The starting design is an 87-residue minibinder that rests its first and fourth helices against an RNA-binding protein from the Terrabacteria group.

Target sequence, possibly one domain of the protein: MIKLEIDTPYITLQQALKLSGIIGSGGSAKAILQQNLVLVNDIPEQRRGRKLIPGDQVIVFDETLLIEKSNHEH

Starting binder sequence: EELTEEEIELRREFRRVIIRIFRRLFERLGIDSRDIIRELRSLDDEDLVRRARRIYNKYKGRFARVNRRLARSLNLILNAFRNILQQ

All structures here are predicted, and every binding outcome is computed from them rather than measured.

On binder helix 1, Phe14 and Val17 meet target Phe61, Arg20 and Arg24 form salt bridges with target Asp62, and Glu6 hydrogen-bonds to the backbone of target Ser28. On helix 4, Ile77 also meets target Phe61, Arg69 hydrogen-bonds to target Thr64, and Ala80, Asn83 and Ile84 gather around target Gln35. Mutations are always in the binder, and each mutant is built on the working design, meaning the best so far.

Q: Ile8, on helix 1, has no steady contact with the target. Is alanine in its place harmful or helpful to the complex?

A: Neither; the prediction is roughly neutral, and Ile8 stays. Alanine makes no lasting contact either, which probably explains the indifference.

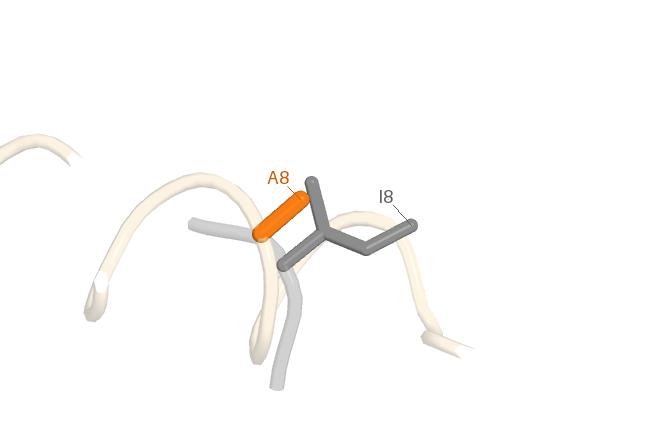
Alanine (orange) in place of Ile8 (gray), with no target residue (blue in the close-ups) near enough to draw. In every panel, a dashed line is a polar contact in that particular model; the text goes by what most predictions agree on, which may be fewer bonds.

Q: Ser73, on helix 4, grazes target Phe61. Would valine in its place leave the binder binding any differently?

A: No, essentially no differently in the model, so Ser73 stays. Valine sits against Phe61, but binder Leu70 loses contact with target Asp62, and the changes may cancel.

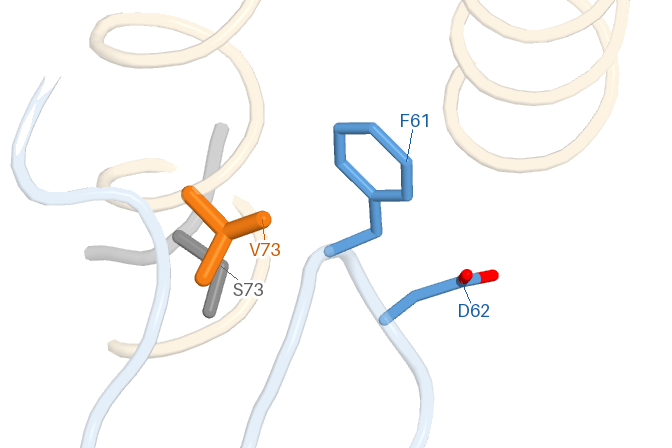
Valine in place of Ser73, with target Phe61 and Asp62.

Q: Ile77, on helix 4, lies against target Phe61. Does threonine in its place improve on the working design?

A: Yes, predicted binding improves, and the mutation is kept. Threonine still meets Phe61, and binder Ser73 gains a hydrogen bond to that residue's backbone. The smaller branched side chain may let the helix settle against this target loop.

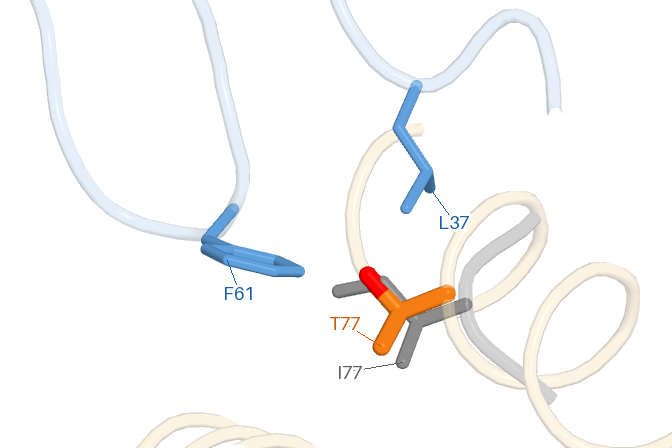
Threonine in place of Ile77, with target Leu37 and Phe61.

Q: Val17, on helix 1, also rests on target Phe61. Is leucine in its place good or bad news for binding?

A: Bad news: predicted binding suffers greatly, and Val17 stays. The mutant cannot be placed reliably on the target, perhaps because the longer leucine has no room beside the ring.

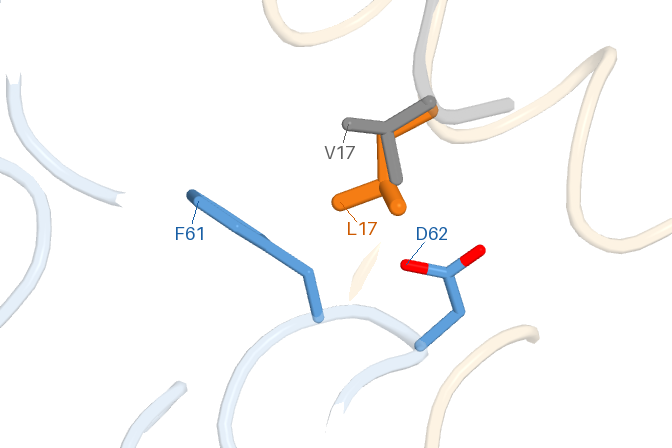
Leucine in place of Val17, with target Phe61 and Asp62.

Q: Gln87, at the binder's tail, brushes target Gln35. Does serine in its place tighten or loosen the complex?

A: Neither; the modelled complex holds about as well, and Gln87 stays. Serine gives up the marginal contact, which apparently contributes little.

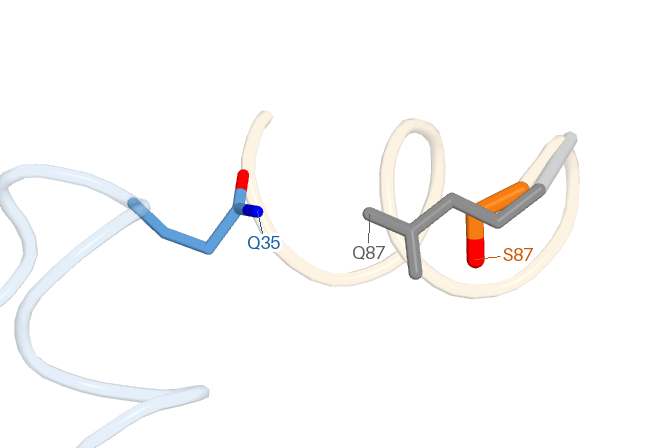
Serine in place of Gln87, with target Gln35.

Q: Glu13, on helix 1, only just reaches target Ile22. With isoleucine in its place, does the binder hold on any differently?

A: Yes, it is predicted to hold on better, and this becomes the working design. Isoleucine nestles against target Ile23 and Phe61, a greasy patch that likely suits a hydrocarbon better than a charged carboxylate.

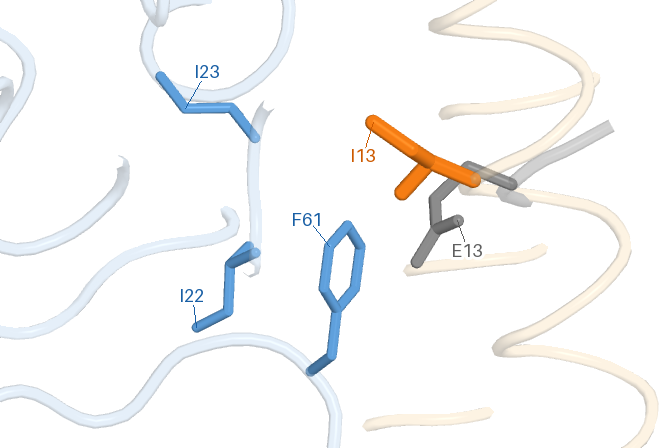
Isoleucine in place of Glu13, with target Ile22, Ile23 and Phe61.

Q: Phe14, on helix 1, contacts target Leu37 and Phe61. Is leucine in its place harmful or helpful?

A: Harmful in the prediction, so Phe14 stays. Leucine retains Phe61 but loses Leu37, suggesting that the aromatic ring's reach is needed to span them.

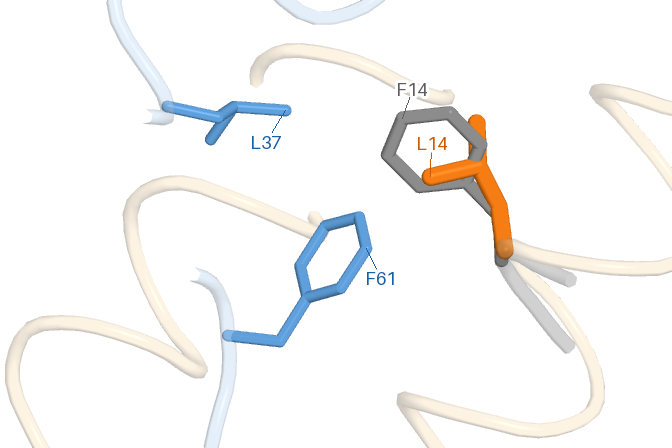
Leucine in place of Phe14, with target Leu37 and Phe61.

Q: Arg20, on helix 1, forms a salt bridge with target Asp62. Would asparagine in its place make the binder bind any differently?

A: Yes, more weakly in the model, and Arg20 stays. Asparagine makes no steady contact, probably because it lacks both the length and the charge to pair with Asp62.

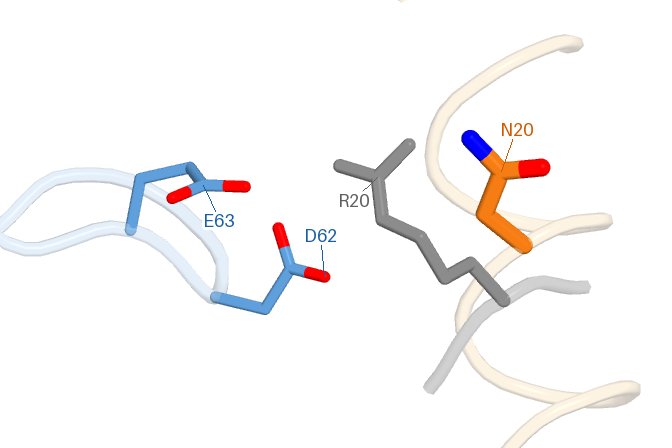
Asparagine in place of Arg20, with target Asp62 and Glu63.

Q: Binder Leu29, on helix 1, and Arg62, on helix 3, have no lasting target contact. Does binding improve with alanine in place of Leu29 and glutamine in place of Arg62?

A: Yes, computed binding improves, and both are carried forward. Neither new residue engages the target, so the contacts do not explain the gain, and neither mutation can be credited alone.

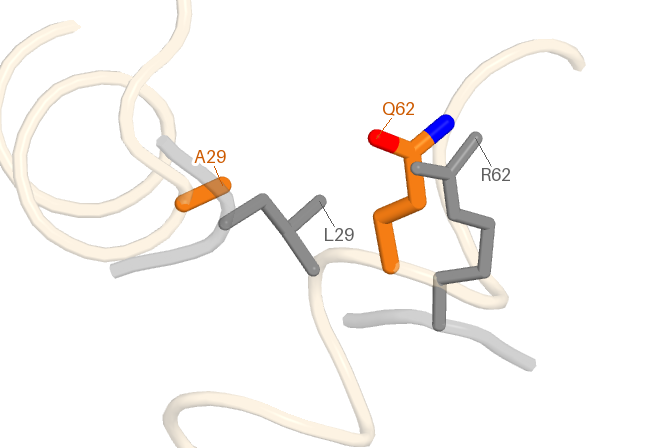
Alanine in place of Leu29 and glutamine in place of Arg62, with no target residue near enough to draw.

Q: Leu76, on helix 4, skims target Leu37. Is lysine in its place good or bad news?

A: Bad news: predicted binding suffers, and Leu76 stays. Lysine touches target Asn36 and Leu37 only lightly, and such faint contacts offer no clear reason for the decline.

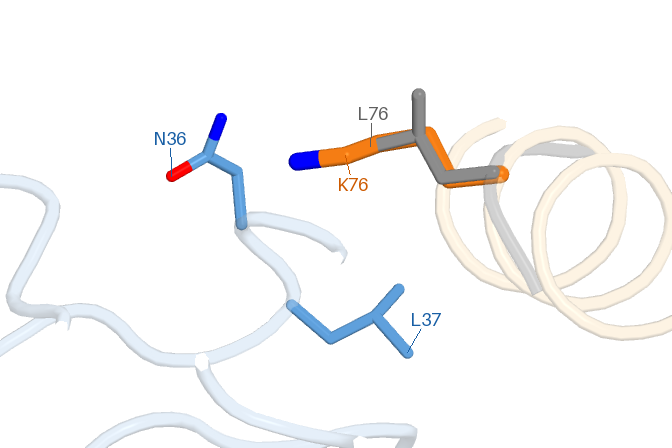
Lysine in place of Leu76, with target Asn36 and Leu37.

Q: On helix 1, Val17 meets target Phe61 and Ile21 meets target Asp62. Does leucine in place of Val17, with glutamine in place of Ile21, tighten or loosen the complex?

A: It greatly loosens the modelled complex, and neither mutation is kept. No dependable arrangement emerges. Leucine at 17 has this effect alone, so glutamine's part is unknown.

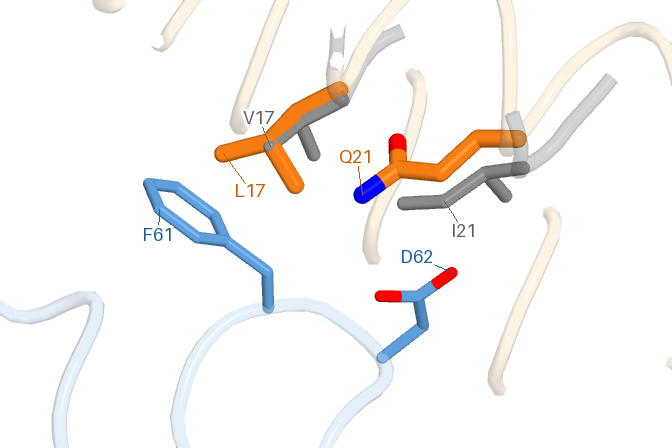
Leucine in place of Val17 and glutamine in place of Ile21, with target Phe61 and Asp62.

Q: Leu10, on helix 1, contacts target Ala31 and Ile32, while Leu70, on helix 4, contacts target Asp62. With phenylalanine in place of Leu10 and isoleucine in place of Leu70, does the binder hold on any differently?

A: Yes, its predicted hold weakens, and both leucines stay. Isoleucine preserves the Asp62 contact, while phenylalanine keeps Ala31 but loses Ile32. The ring may fit poorly against the target helix, though either mutation could be responsible.

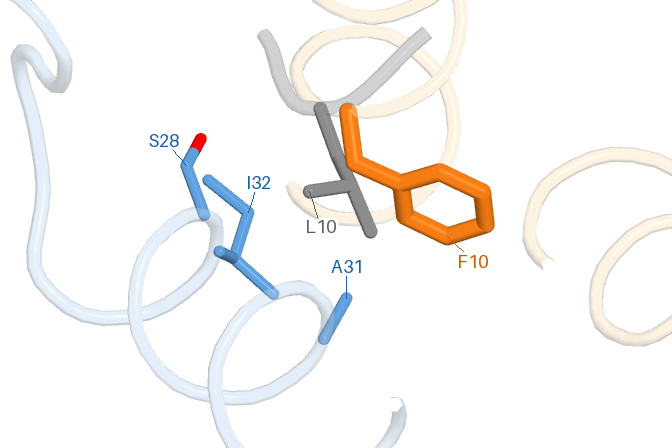
Phenylalanine in place of Leu10, with target Ser28, Ala31 and Ile32.

Q: On helix 1, Glu6 now only grazes target Ser28, and Leu10 lies against target Ala31 and Ile32. Is alanine in place of Glu6, with valine in place of Leu10, harmful or helpful?

A: Helpful in the prediction, and both join the working design. Alanine meets target Gly27, and valine meets Ser28 and Ala31. Binder Glu9 now rests against target Gly24 and hydrogen-bonds to Ser25 and Ser28. Together, the smaller side chains may let the helix approach closely enough for Glu9 to engage.

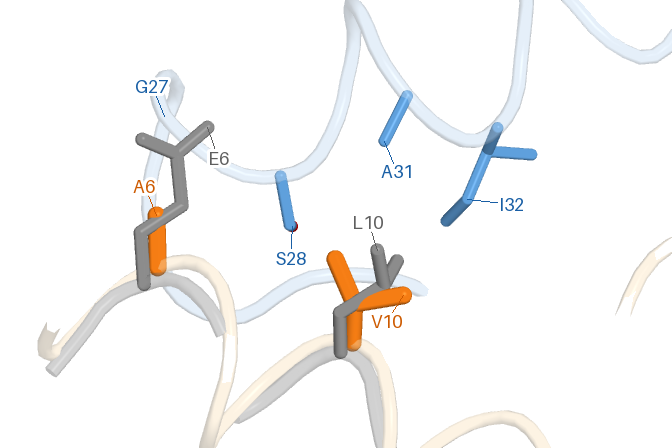
Alanine in place of Glu6 and valine in place of Leu10, with target Gly27, Ser28, Ala31 and Ile32.

Q: Arg24, on helix 1, forms a salt bridge with target Asp62 and hydrogen-bonds to its backbone, while Leu76 brushes target Leu37. Would lysine in place of both Arg24 and Leu76 change binding?

A: No, predicted binding is essentially the same, and neither is adopted. Lys24 keeps the salt bridge without the backbone bond, suggesting that charge matters most there. Lys76 still brushes Leu37; its earlier penalty may be offset or absent in this setting.

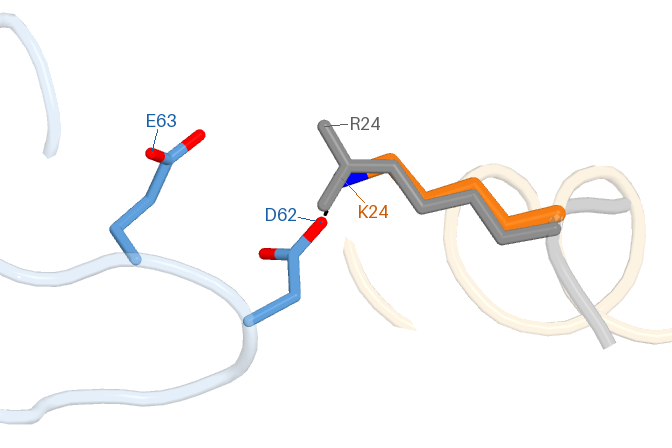
Lysine in place of Arg24, with target Asp62 and Glu63.

Q: On helix 1, Glu9 hydrogen-bonds to target Gly24, Ser25 and Ser28, and Ile13 contacts target Ile23, Ile32 and Phe61. Does binding improve with aspartate in place of Glu9 and leucine in place of Ile13?

A: No, computed binding declines, and both are dropped. Aspartate has no steady contact, and leucine retains only Phe61. Binder Phe14 trades Phe61 for Ile32, while Ala6 and Val10 lose target Gly27 and Ser28 respectively. The pair appears to shift how helix 1 sits.

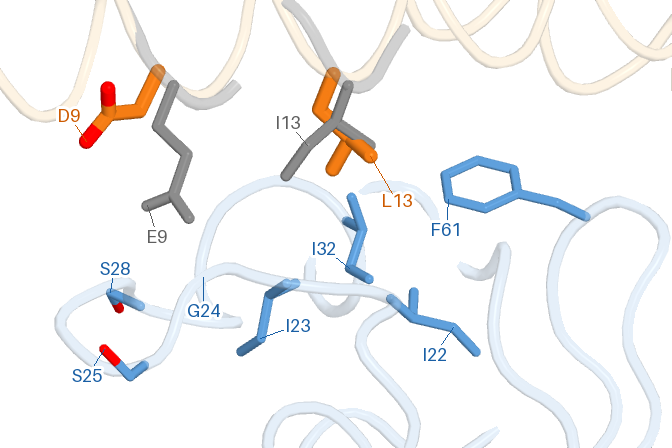
Aspartate in place of Glu9 and leucine in place of Ile13, with target residues including Ile23, Gly24, Ser25, Ser28, Ile32 and Phe61.

Q: Glu9 hydrogen-bonds to the target backbone at Gly24 and Ser25, and to the side chains of Ser25 and Ser28. Is aspartate in its place, on its own, good or bad news?

A: Bad news: predicted binding falls sharply, and Glu9 stays. Aspartate merely skims target Gly24 and Gly27, and Ala6 and Val10 lose the same contacts as before. The charge is unchanged, so shorter reach is the likely cause. The contacts leave unclear why the loss is milder alongside Leu13.

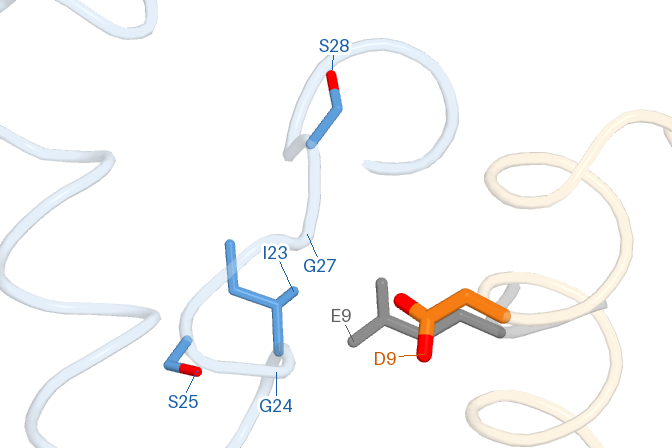
Aspartate in place of Glu9, with target Ile23, Gly24, Ser25, Gly27 and Ser28.

Q: Ala80, on helix 4, sits against target Gln35 and Leu37. Does threonine in its place tighten or loosen the complex?

A: It greatly loosens the modelled complex, so Ala80 stays. The binder's placement becomes uncertain, plausibly because a branched side chain crowds a space suited to a methyl group.

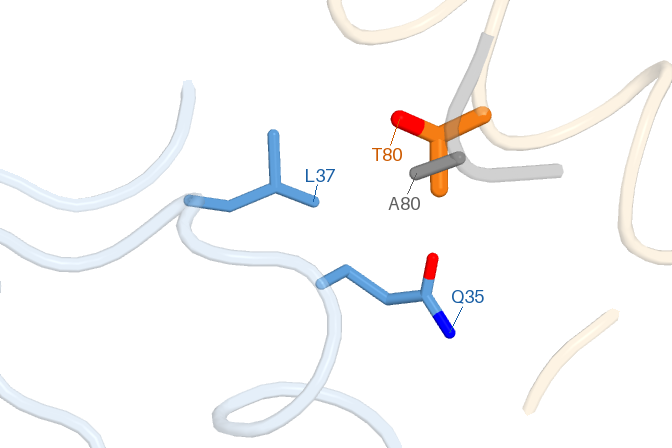
Threonine in place of Ala80, with target Gln35 and Leu37.

Q: Glu9 bonds to target Gly24, Ser25 and Ser28, and Ile21 leans on target Asp62. With methionine in place of Glu9 and tyrosine in place of Ile21, does the binder hold on any differently?

A: Yes, its predicted hold is far weaker, and neither is kept. The model finds no trustworthy placement. Methionine cannot reproduce glutamate's hydrogen bonds, a likely cause, although tyrosine's bulk may contribute.

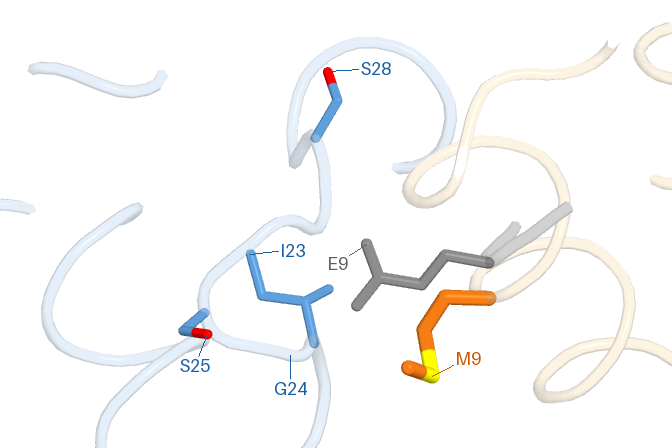
Methionine in place of Glu9, with target Ile23, Gly24, Ser25 and Ser28.

Q: Val10 contacts target Ser28 and Ala31, and Arg20 pairs with target Asp62. Is arginine in place of Val10, with histidine in place of Arg20, harmful or helpful?

A: Very harmful in the prediction, and both are dropped. The complex has no reliable arrangement. Arginine may crowd the target helix, and the shorter, mostly neutral histidine may forfeit the salt bridge, but their effects cannot be separated.

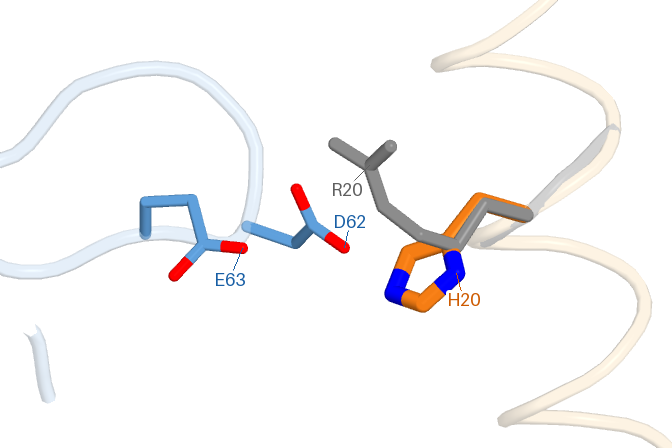
Histidine in place of Arg20, laid onto the working design's pose, with target Asp62 and Glu63.

The best design overall carries alanine in place of Glu6, valine in place of Leu10, isoleucine in place of Glu13, alanine in place of Leu29, glutamine in place of Arg62 and threonine in place of Ile77. Its interface is modelled with confidence, and it is predicted to bind far better than the starting design.

Final binder sequence: EELTEAEIEVRRIFRRVIIRIFRRLFERAGIDSRDIIRELRSLDDEDLVRRARRIYNKYKGQFARVNRRLARSLNLTLNAFRNILQQ

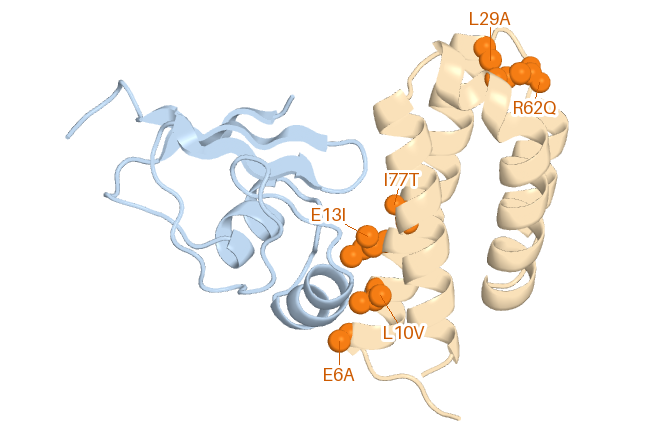
The whole final complex, with the target pale blue, the binder pale orange and side chains that differ from the start as orange spheres.

The predictions favor a closely fitted, mostly hydrophobic cluster around target Phe61: isoleucine at binder position 13, an aromatic ring at 14 that also reaches target Leu37, compact valine at 17 and threonine at 77, with Ser73 bonding to the target backbone. At target Asp62, they favor long, positive side chains at 20 and 24, flanked by Ile21 and Leu70.

Near target Gly24, Ser25 and Ser28, they favor glutamate at 9, with its full reach, and the small pair Ala6 and Val10. Beside target Gln35, they favor alanine at 80, with Asn83 and Ile84 completing the contact. Binder Ala29 and Gln62 help as a pair for reasons the interface does not reveal.

The predictions argue against adding bulk at 17 or 80, and probably at 10, and against shortening Glu9, removing the ring at 14 or giving up the salt bridge at 20. Even conservative exchanges, such as leucine for valine or aspartate for glutamate, can carry a large predicted cost on this target.